Designing an antibody against a coil containing protein

The site on our target, a coil containing protein, poses a chemical problem: its helices carry greasy side chains right beside charged ones. A binder has to cover the hydrophobic surface while leaving those charges either water or a partner.

Here is the target: MATEIKGESMIKVDLQKAKALAHGVRRAKRTEKFAPLDIKATIPGEAVEAENQRQVIRETDQAAQLLIDDAVDVDELKQTLNSL

We start from this antibody Fv: VH: EVQLVQSGAEVKKPGSSVKVSCKASGGTISRYIISWVRQAPGQGLEWMGAILPFFDWKNYAQKFQGRVTITADESTSTAYMELSSLRSEDTAVYYCARDDSILDKSVYWGQGTLVTVSS VL: NFMLTQPHSVSESPGKTVTISCTRSSGSIDSHSVQWYQQRPGSAPTTVIYEYNKRPSGVPDRFSGSIDSSSNSASLTISGLKTEDEADYYCQSIDYDALVFVFGGGTKLTVL

A model of the two together, with the target as the first chain:
Amino acid sequence: MATEIKGESMIKVDLQKAKALAHGVRRAKRTEKFAPLDIKATIPGEAVEAENQRQVIRETDQAAQLLIDDAVDVDELKQTLNSL
Amino acid sequence: EVQLVQSGAEVKKPGSSVKVSCKASGGTISRYIISWVRQAPGQGLEWMGAILPFFDWKNYAQKFQGRVTITADESTSTAYMELSSLRSEDTAVYYCARDDSILDKSVYWGQGTLVTVSS
Amino acid sequence: NFMLTQPHSVSESPGKTVTISCTRSSGSIDSHSVQWYQQRPGSAPTTVIYEYNKRPSGVPDRFSGSIDSSSNSASLTISGLKTEDEADYYCQSIDYDALVFVFGGGTKLTVL
């Protein structure tokens, strides 16, 4: 029997939609981190370090993608996004 | 049953700023997308941006980048939209909307706030 | 970025049925949810359909939503038209991947 849900503590969360939203936030954070490094990658003498930093960001983002896919509740989604 | 109550109408001069509030009754705003949408006289609905406090996330429509700031105060269940460098074409009704679709529920709208920009 | 295109206006007689289309310019209409809003003159919008075809509590069942993948469009159908249905209607989609909200241009419904 489905009980009428009232108040936020009783609201059923659609985890699939929450994951889609979390991936959107993940991609937005990645874009923000890449923007200054994309500029530095065009400057001789700074390009190698900028590319190394971009690679760290890619690896962190890929790990976060897997954590979001495997999350079992919204609190895990929040933890993952906070680590970015 | 959510009600979004917005601050009252404002008359502003060009070049100034306006900050509109949107208070959610009967709940929090933390886990919801709060969008800001405006409507100029005789025109359609225009999305300005949104905030999702739970994920510490916000995004703005490109047209408003650099002029709009959207914030939330979870302790008062209130979202804010501030628009700077006002021009006459910013005269519009400004709406907040709480998107509950992530919780498999509807979208709820505030009553609107008229902002008039005139010299 | 995609656009949502609606007819500028539609009209129909009381008791009849009207359908308002909402066509997506790029990407699939199936990939993201579609909402429909009603706005009567001088009033804030209210939601009549969310997630393609779901009705909020209090919205009569004569309001229904559908999608058509072949035309890449969503539709709002209002049967048993009443004079109080005369309003502007907006479709809206959420791109959950980019977190972008897109509104159609709106459709003025006249009930003659």

Numbering is sequential along each chain. Antibody residues are labelled heavy or light, and the rest are the target's. Every structure and every shift in binding comes from computation, not measurement.

Initially, heavy F55 lies among target L21, A22, V25, L77, K78 and L81, flanked by heavy F54 and W57. Light E51 pairs with K17, and light D97 with R27. This antibody is the current lead.

We begin with heavy T28Y, F55W and W57K plus light L99M. The predicted hold on the target is far looser. Heavy F55, heavy W57 and light L99 all meet V25 in the lead, so added bulk and charge may disrupt that patch, but the variant cannot be placed reliably.

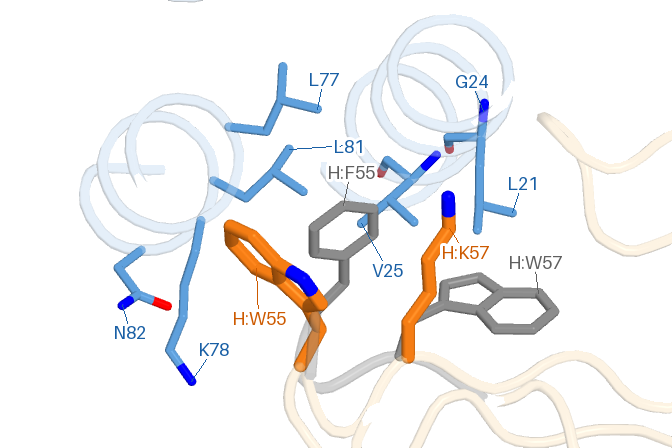
Heavy F55W and W57K overlaid on the earlier pose near target L21, V25 and L81, with old side chains gray, new ones orange and target residues blue. Dashes in these pictures mark polar contacts in a single prediction; some don't hold up in repeat predictions, and the text doesn't count them.

Swapping in heavy T28I, F54L and D104S with light D97S leaves an about equally good predicted binder. Leucine still covers V74 and K78. The salt bridge to R27 goes, perhaps offset by a hydrogen bond from heavy S104 to D14. We keep the lead.

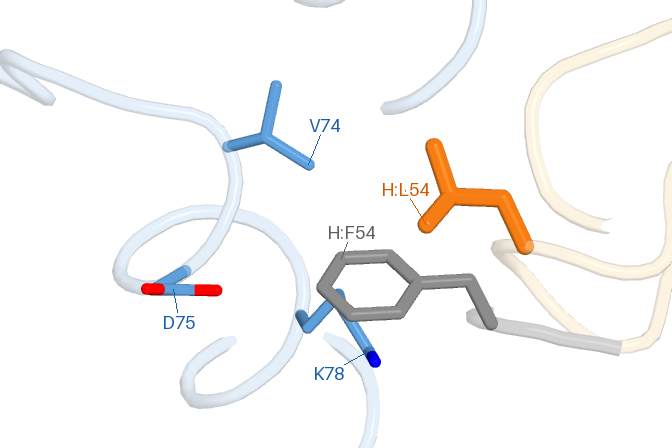
Heavy F54L beside target V74, D75 and K78.

Against the current lead, the design with heavy I33W, F54W and W57I and light L99F ranks far lower for predicted binding. The original residues touch L21, G24, V25, V74 and K78. The replacements are hydrophobic too, suggesting a problem of shape, though we have no trustworthy structure to check.

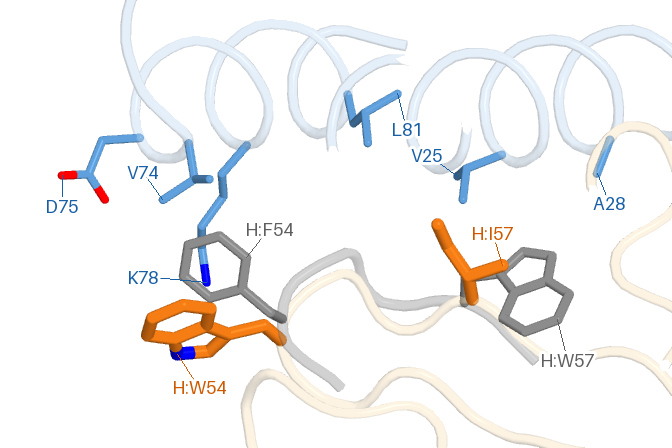
Heavy F54W and W57I overlaid on the earlier pose near target V25, V74 and K78.

If the binder acquires heavy F55I and light D97N, the complex is expected to be less stable. Its geometry is uncertain, but we remove both the ring lying between L21 and L81 and the charge facing R27. Either could matter.

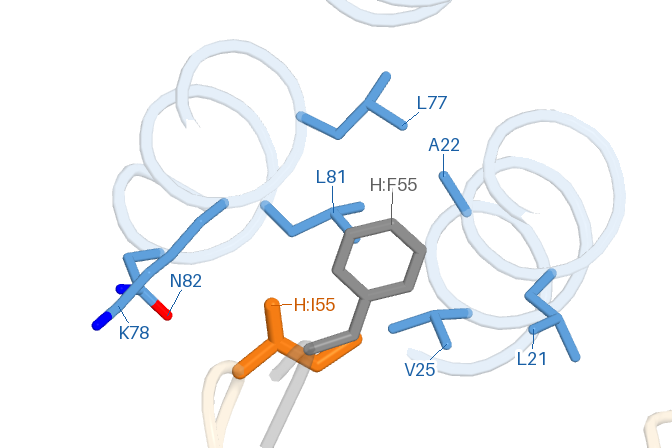
Heavy F55I among target L21, V25, L77 and L81.

Heavy L52M with F54E seems to diminish predicted affinity. In the lead these positions rest against L21, V74 and K78. No dependable arrangement emerges; possibly glutamate, despite the nearby lysine, is a poor cover for V74.

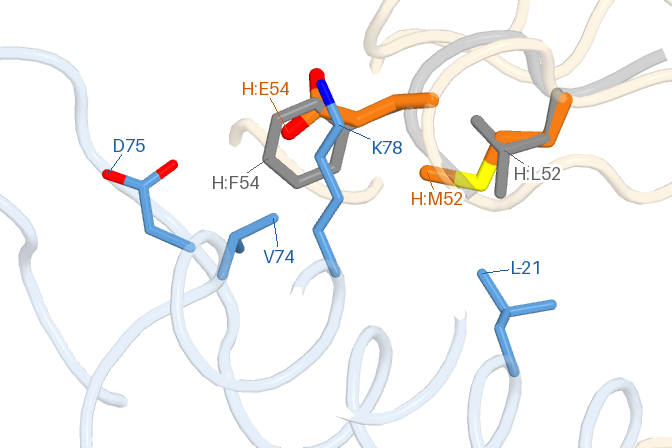
Heavy F54E and L52M near target L21, V74 and K78.

Now heavy D56N, S101I, I102V and D104S: computed binding goes up. Where serine only grazes K17, heavy I101 lies against L21 and makes a backbone hydrogen bond with A18. Heavy V102 keeps the backbone bond to D14, while the other changes make little contact. Extra burial of L21 is a plausible cause, though not isolated. All four changes go forward.

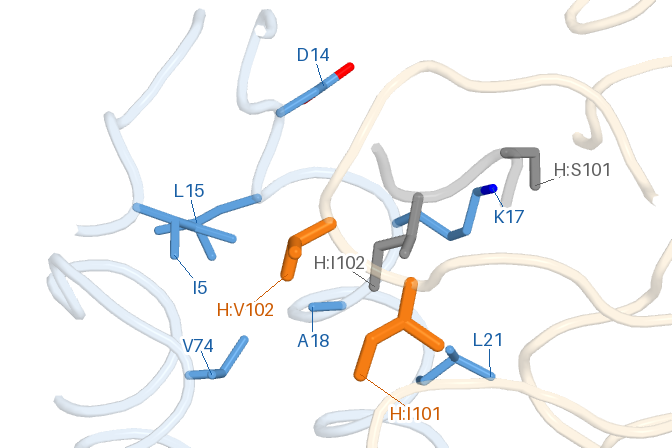
Heavy I102V and S101I near target D14, A18 and L21.

Next come light D97E and F101Y. The modelled hold is tighter. The longer glutamate keeps the R27 salt bridge and also reaches A20, while light H32 gains hydrogen bonds to D14 and Q16. Neither ring at light 101 makes steady contact here. Both changes join the lead.

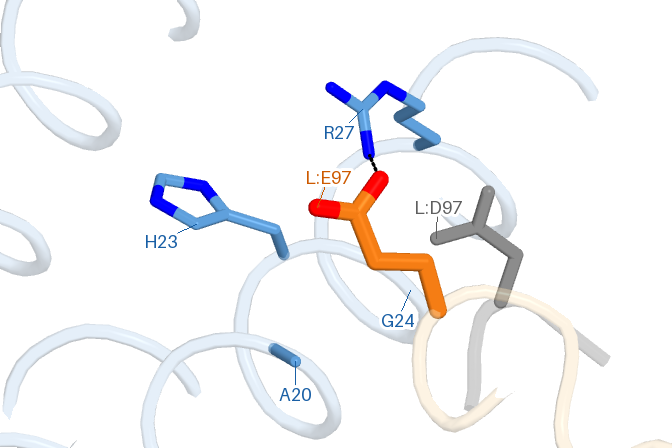
Light D97E beside target A20 and R27.

Introducing heavy R31H and light Y96R gives a much weaker predicted binder. In the lead, heavy R31 touches V74 and light Y96 lies against K17 and L21. An arginine beside K17 may be repelled, but the new pose is too uncertain to say.

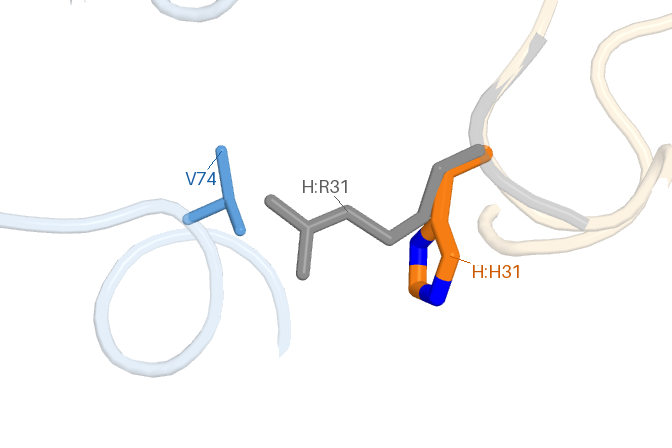
Heavy R31H overlaid on the earlier pose beside target V74.

Compared with the current lead, heavy D100I plus light E97S ranks far lower in computed binding. Heavy 100 keeps its backbone bond to K17, but serine cannot form the R27 salt bridge, and light H32 loses its bond to D14. Removing both acids may suit this basic stretch poorly.

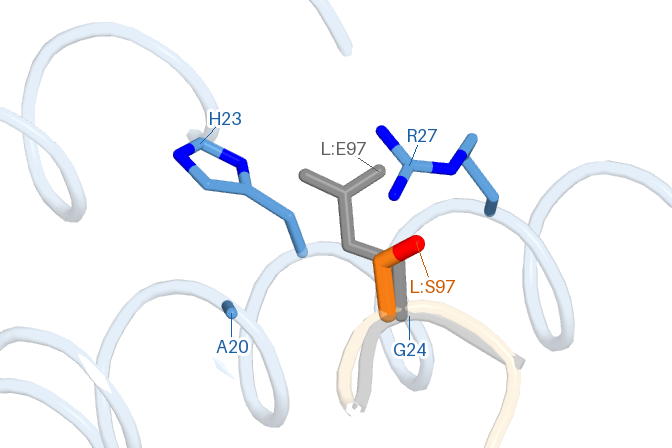
Light E97S near target A20, G24 and R27.

With heavy F54L and light E97D, the modelled complex is less stable. Leucine retains V74 and K78. Aspartate still pairs with R27 but no longer reaches A20, and the light H32 bond to D14 again disappears, so the acid's length may matter in this pose.

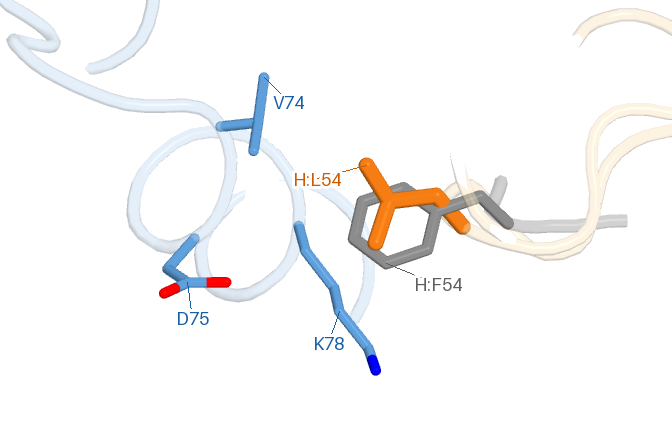
Heavy F54L near target V74, D75 and K78.

Heavy D99E with light I94F appears to enhance predicted affinity. Both converge on K17: glutamate preserves the salt bridge, and phenylalanine leans against the lysine where isoleucine makes no lasting contact. Lysine has a greasy stem and a charged tip, so this pairing makes chemical sense. The pose also shifts, with heavy F55 trading V25 for A18. We carry both changes forward.

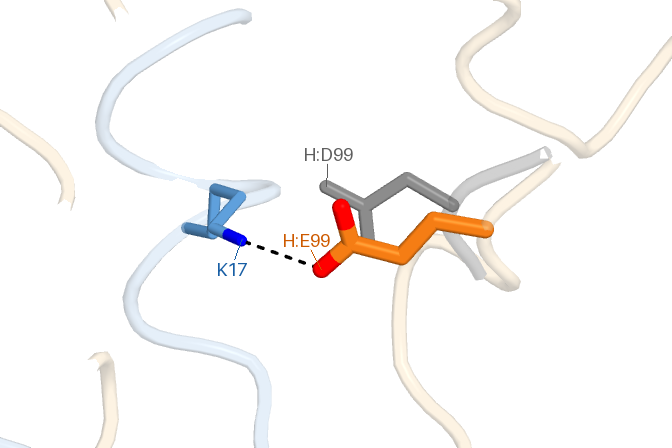
Heavy D99E beside target K17.

Then heavy F54L and light Y96F: predicted binding is roughly flat, and the lead stands. Leucine keeps K78 but lets go of V74. The light-chain ring still meets Q16, K17 and A20, suggesting that its hydroxyl contributes little.

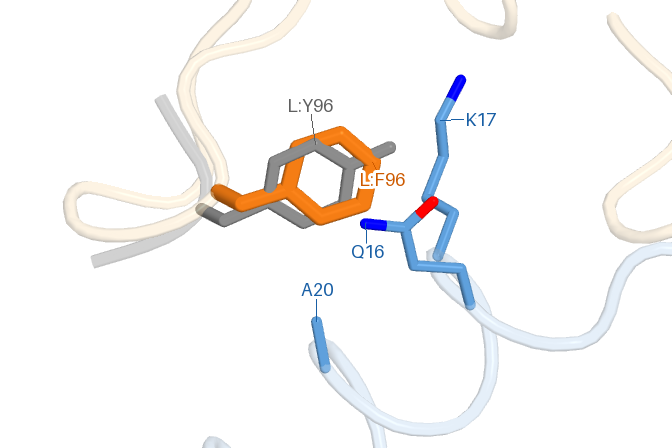
Light Y96F beside target Q16, K17 and A20.

Take heavy L52M with light Y96F, L99F and Y101S. The computed hold is far looser. Methionine keeps L21, but light F96 leaves Q16, light F99 leaves A20, and serine loses the hydrogen bond that light Y101 now makes to K17. These losses may outweigh the salt bridges regained at K17 and R27, though we cannot single out a change.

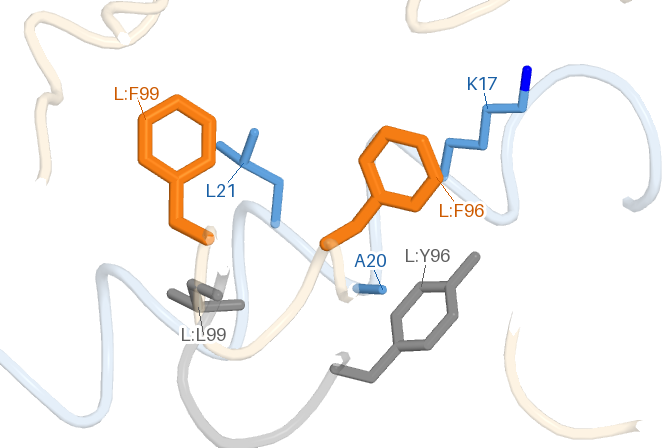
Light Y96F and L99F near target K17, A20 and L21, with the old binder overlaid on the new pose.

Swapping in heavy F54L and N56G leaves predicted binding about as good, so the lead stays. Leucine again holds K78. The asparagine only brushes that lysine, so glycine probably has little to lose.

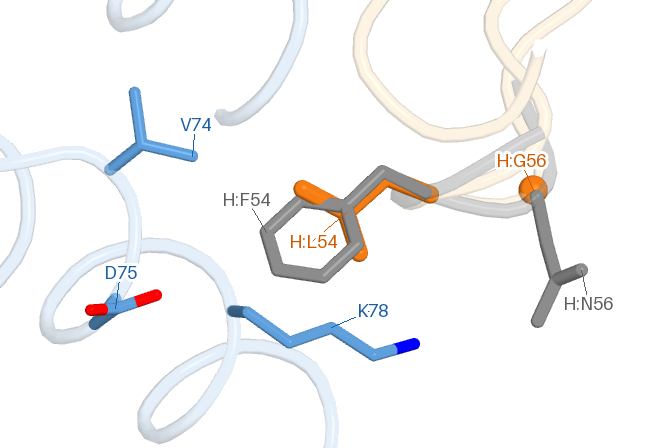
Heavy F54L and N56G near target V74, D75 and K78.

Set against the current lead, heavy I33L with N56P ranks about equally for modelled binding, and is not kept. Leucine gives up K17 and most of its contact with L21, while proline skims V25. New contacts from heavy F55 to V25 and K78 may compensate.

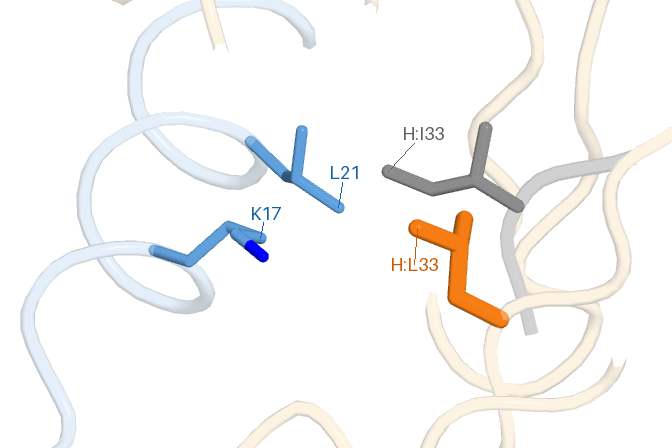
Heavy I33L beside target K17 and L21.

Given heavy L52I and light F94Q, the complex is predicted to be about as stable as before, and the lead is unchanged. Isoleucine still meets L21, whereas glutamine loses the ring's contact with K17. That ring therefore looks dispensable here.

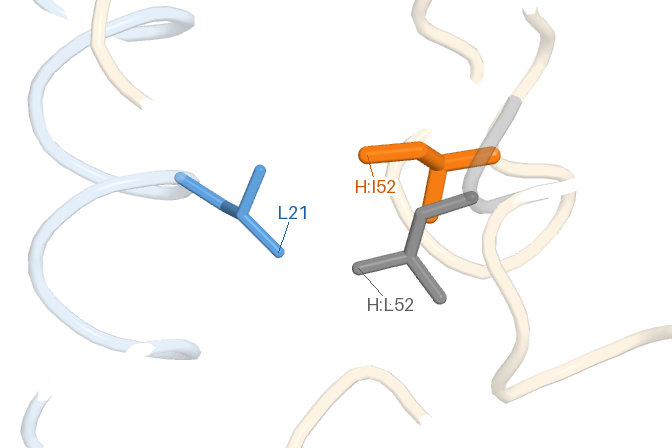
Heavy L52I beside target L21.

Heavy N56G, W57F, E99D and V102I together seem to leave predicted affinity intact. Phenylalanine still covers L21 and V25, and aspartate still pairs with K17. Heavy I102 keeps V74 but loses V13, D14 and L15; the contacts do not explain why that costs so little. The lead stays.

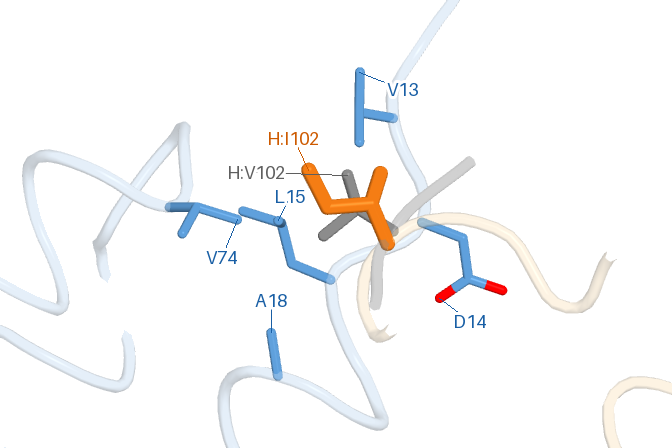
Heavy V102I near target V13, D14, L15 and V74.

The best design overall carries heavy D56N, D99E, S101I, I102V and D104S with light I94F, D97E and F101Y. It is predicted to bind far better than the start, and its modelled interface is confident.

Here is its sequence: VH: EVQLVQSGAEVKKPGSSVKVSCKASGGTISRYIISWVRQAPGQGLEWMGAILPFFNWKNYAQKFQGRVTITADESTSTAYMELSSLRSEDTAVYYCAREDIVLSKSVYWGQGTLVTVSS VL: NFMLTQPHSVSESPGKTVTISCTRSSGSIDSHSVQWYQQRPGSAPTTVIYEYNKRPSGVPDRFSGSIDSSSNSASLTISGLKTEDEADYYCQSFDYEALVYVFGGGTKLTVL

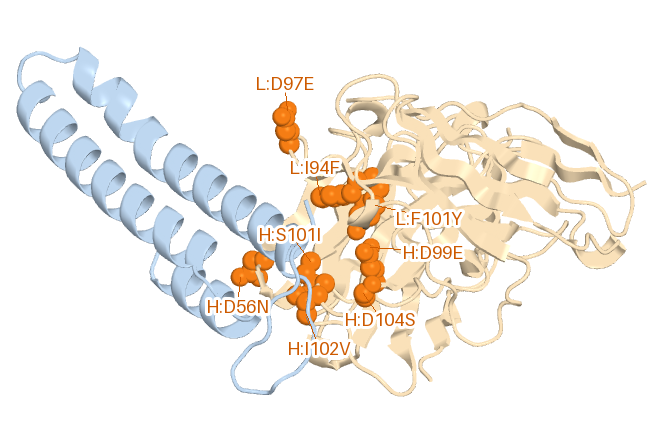
The final complex, with the target pale blue, the binder pale orange and side chains that differ from the start as orange spheres.

So what does this target want? The predictions favor a fitted hydrophobic cover over A18, L21, V25 and the helix bearing K78: phenylalanine at heavy 55, an aromatic at heavy 57, and aliphatic side chains at heavy 33, 52 and 101. Heavy 54 generally accepts phenylalanine or leucine.

Around K17, they favor an acid at heavy 99, a ring at light 96 and tyrosine at light 101, with light L99 nearby and heavy V102 bonding to the backbone of D14. Glutamate is the apparent preference at light 97, although its salt bridge to R27 is absent from the final pose. Heavy 56 varies freely.

The predictions argue against putting charges into the hydrophobic cover, enlarging several of its residues at once, placing arginine beside K17, or stripping acids from the loops facing K17 and R27. Because the changes come in groups, each of these preferences remains an inference.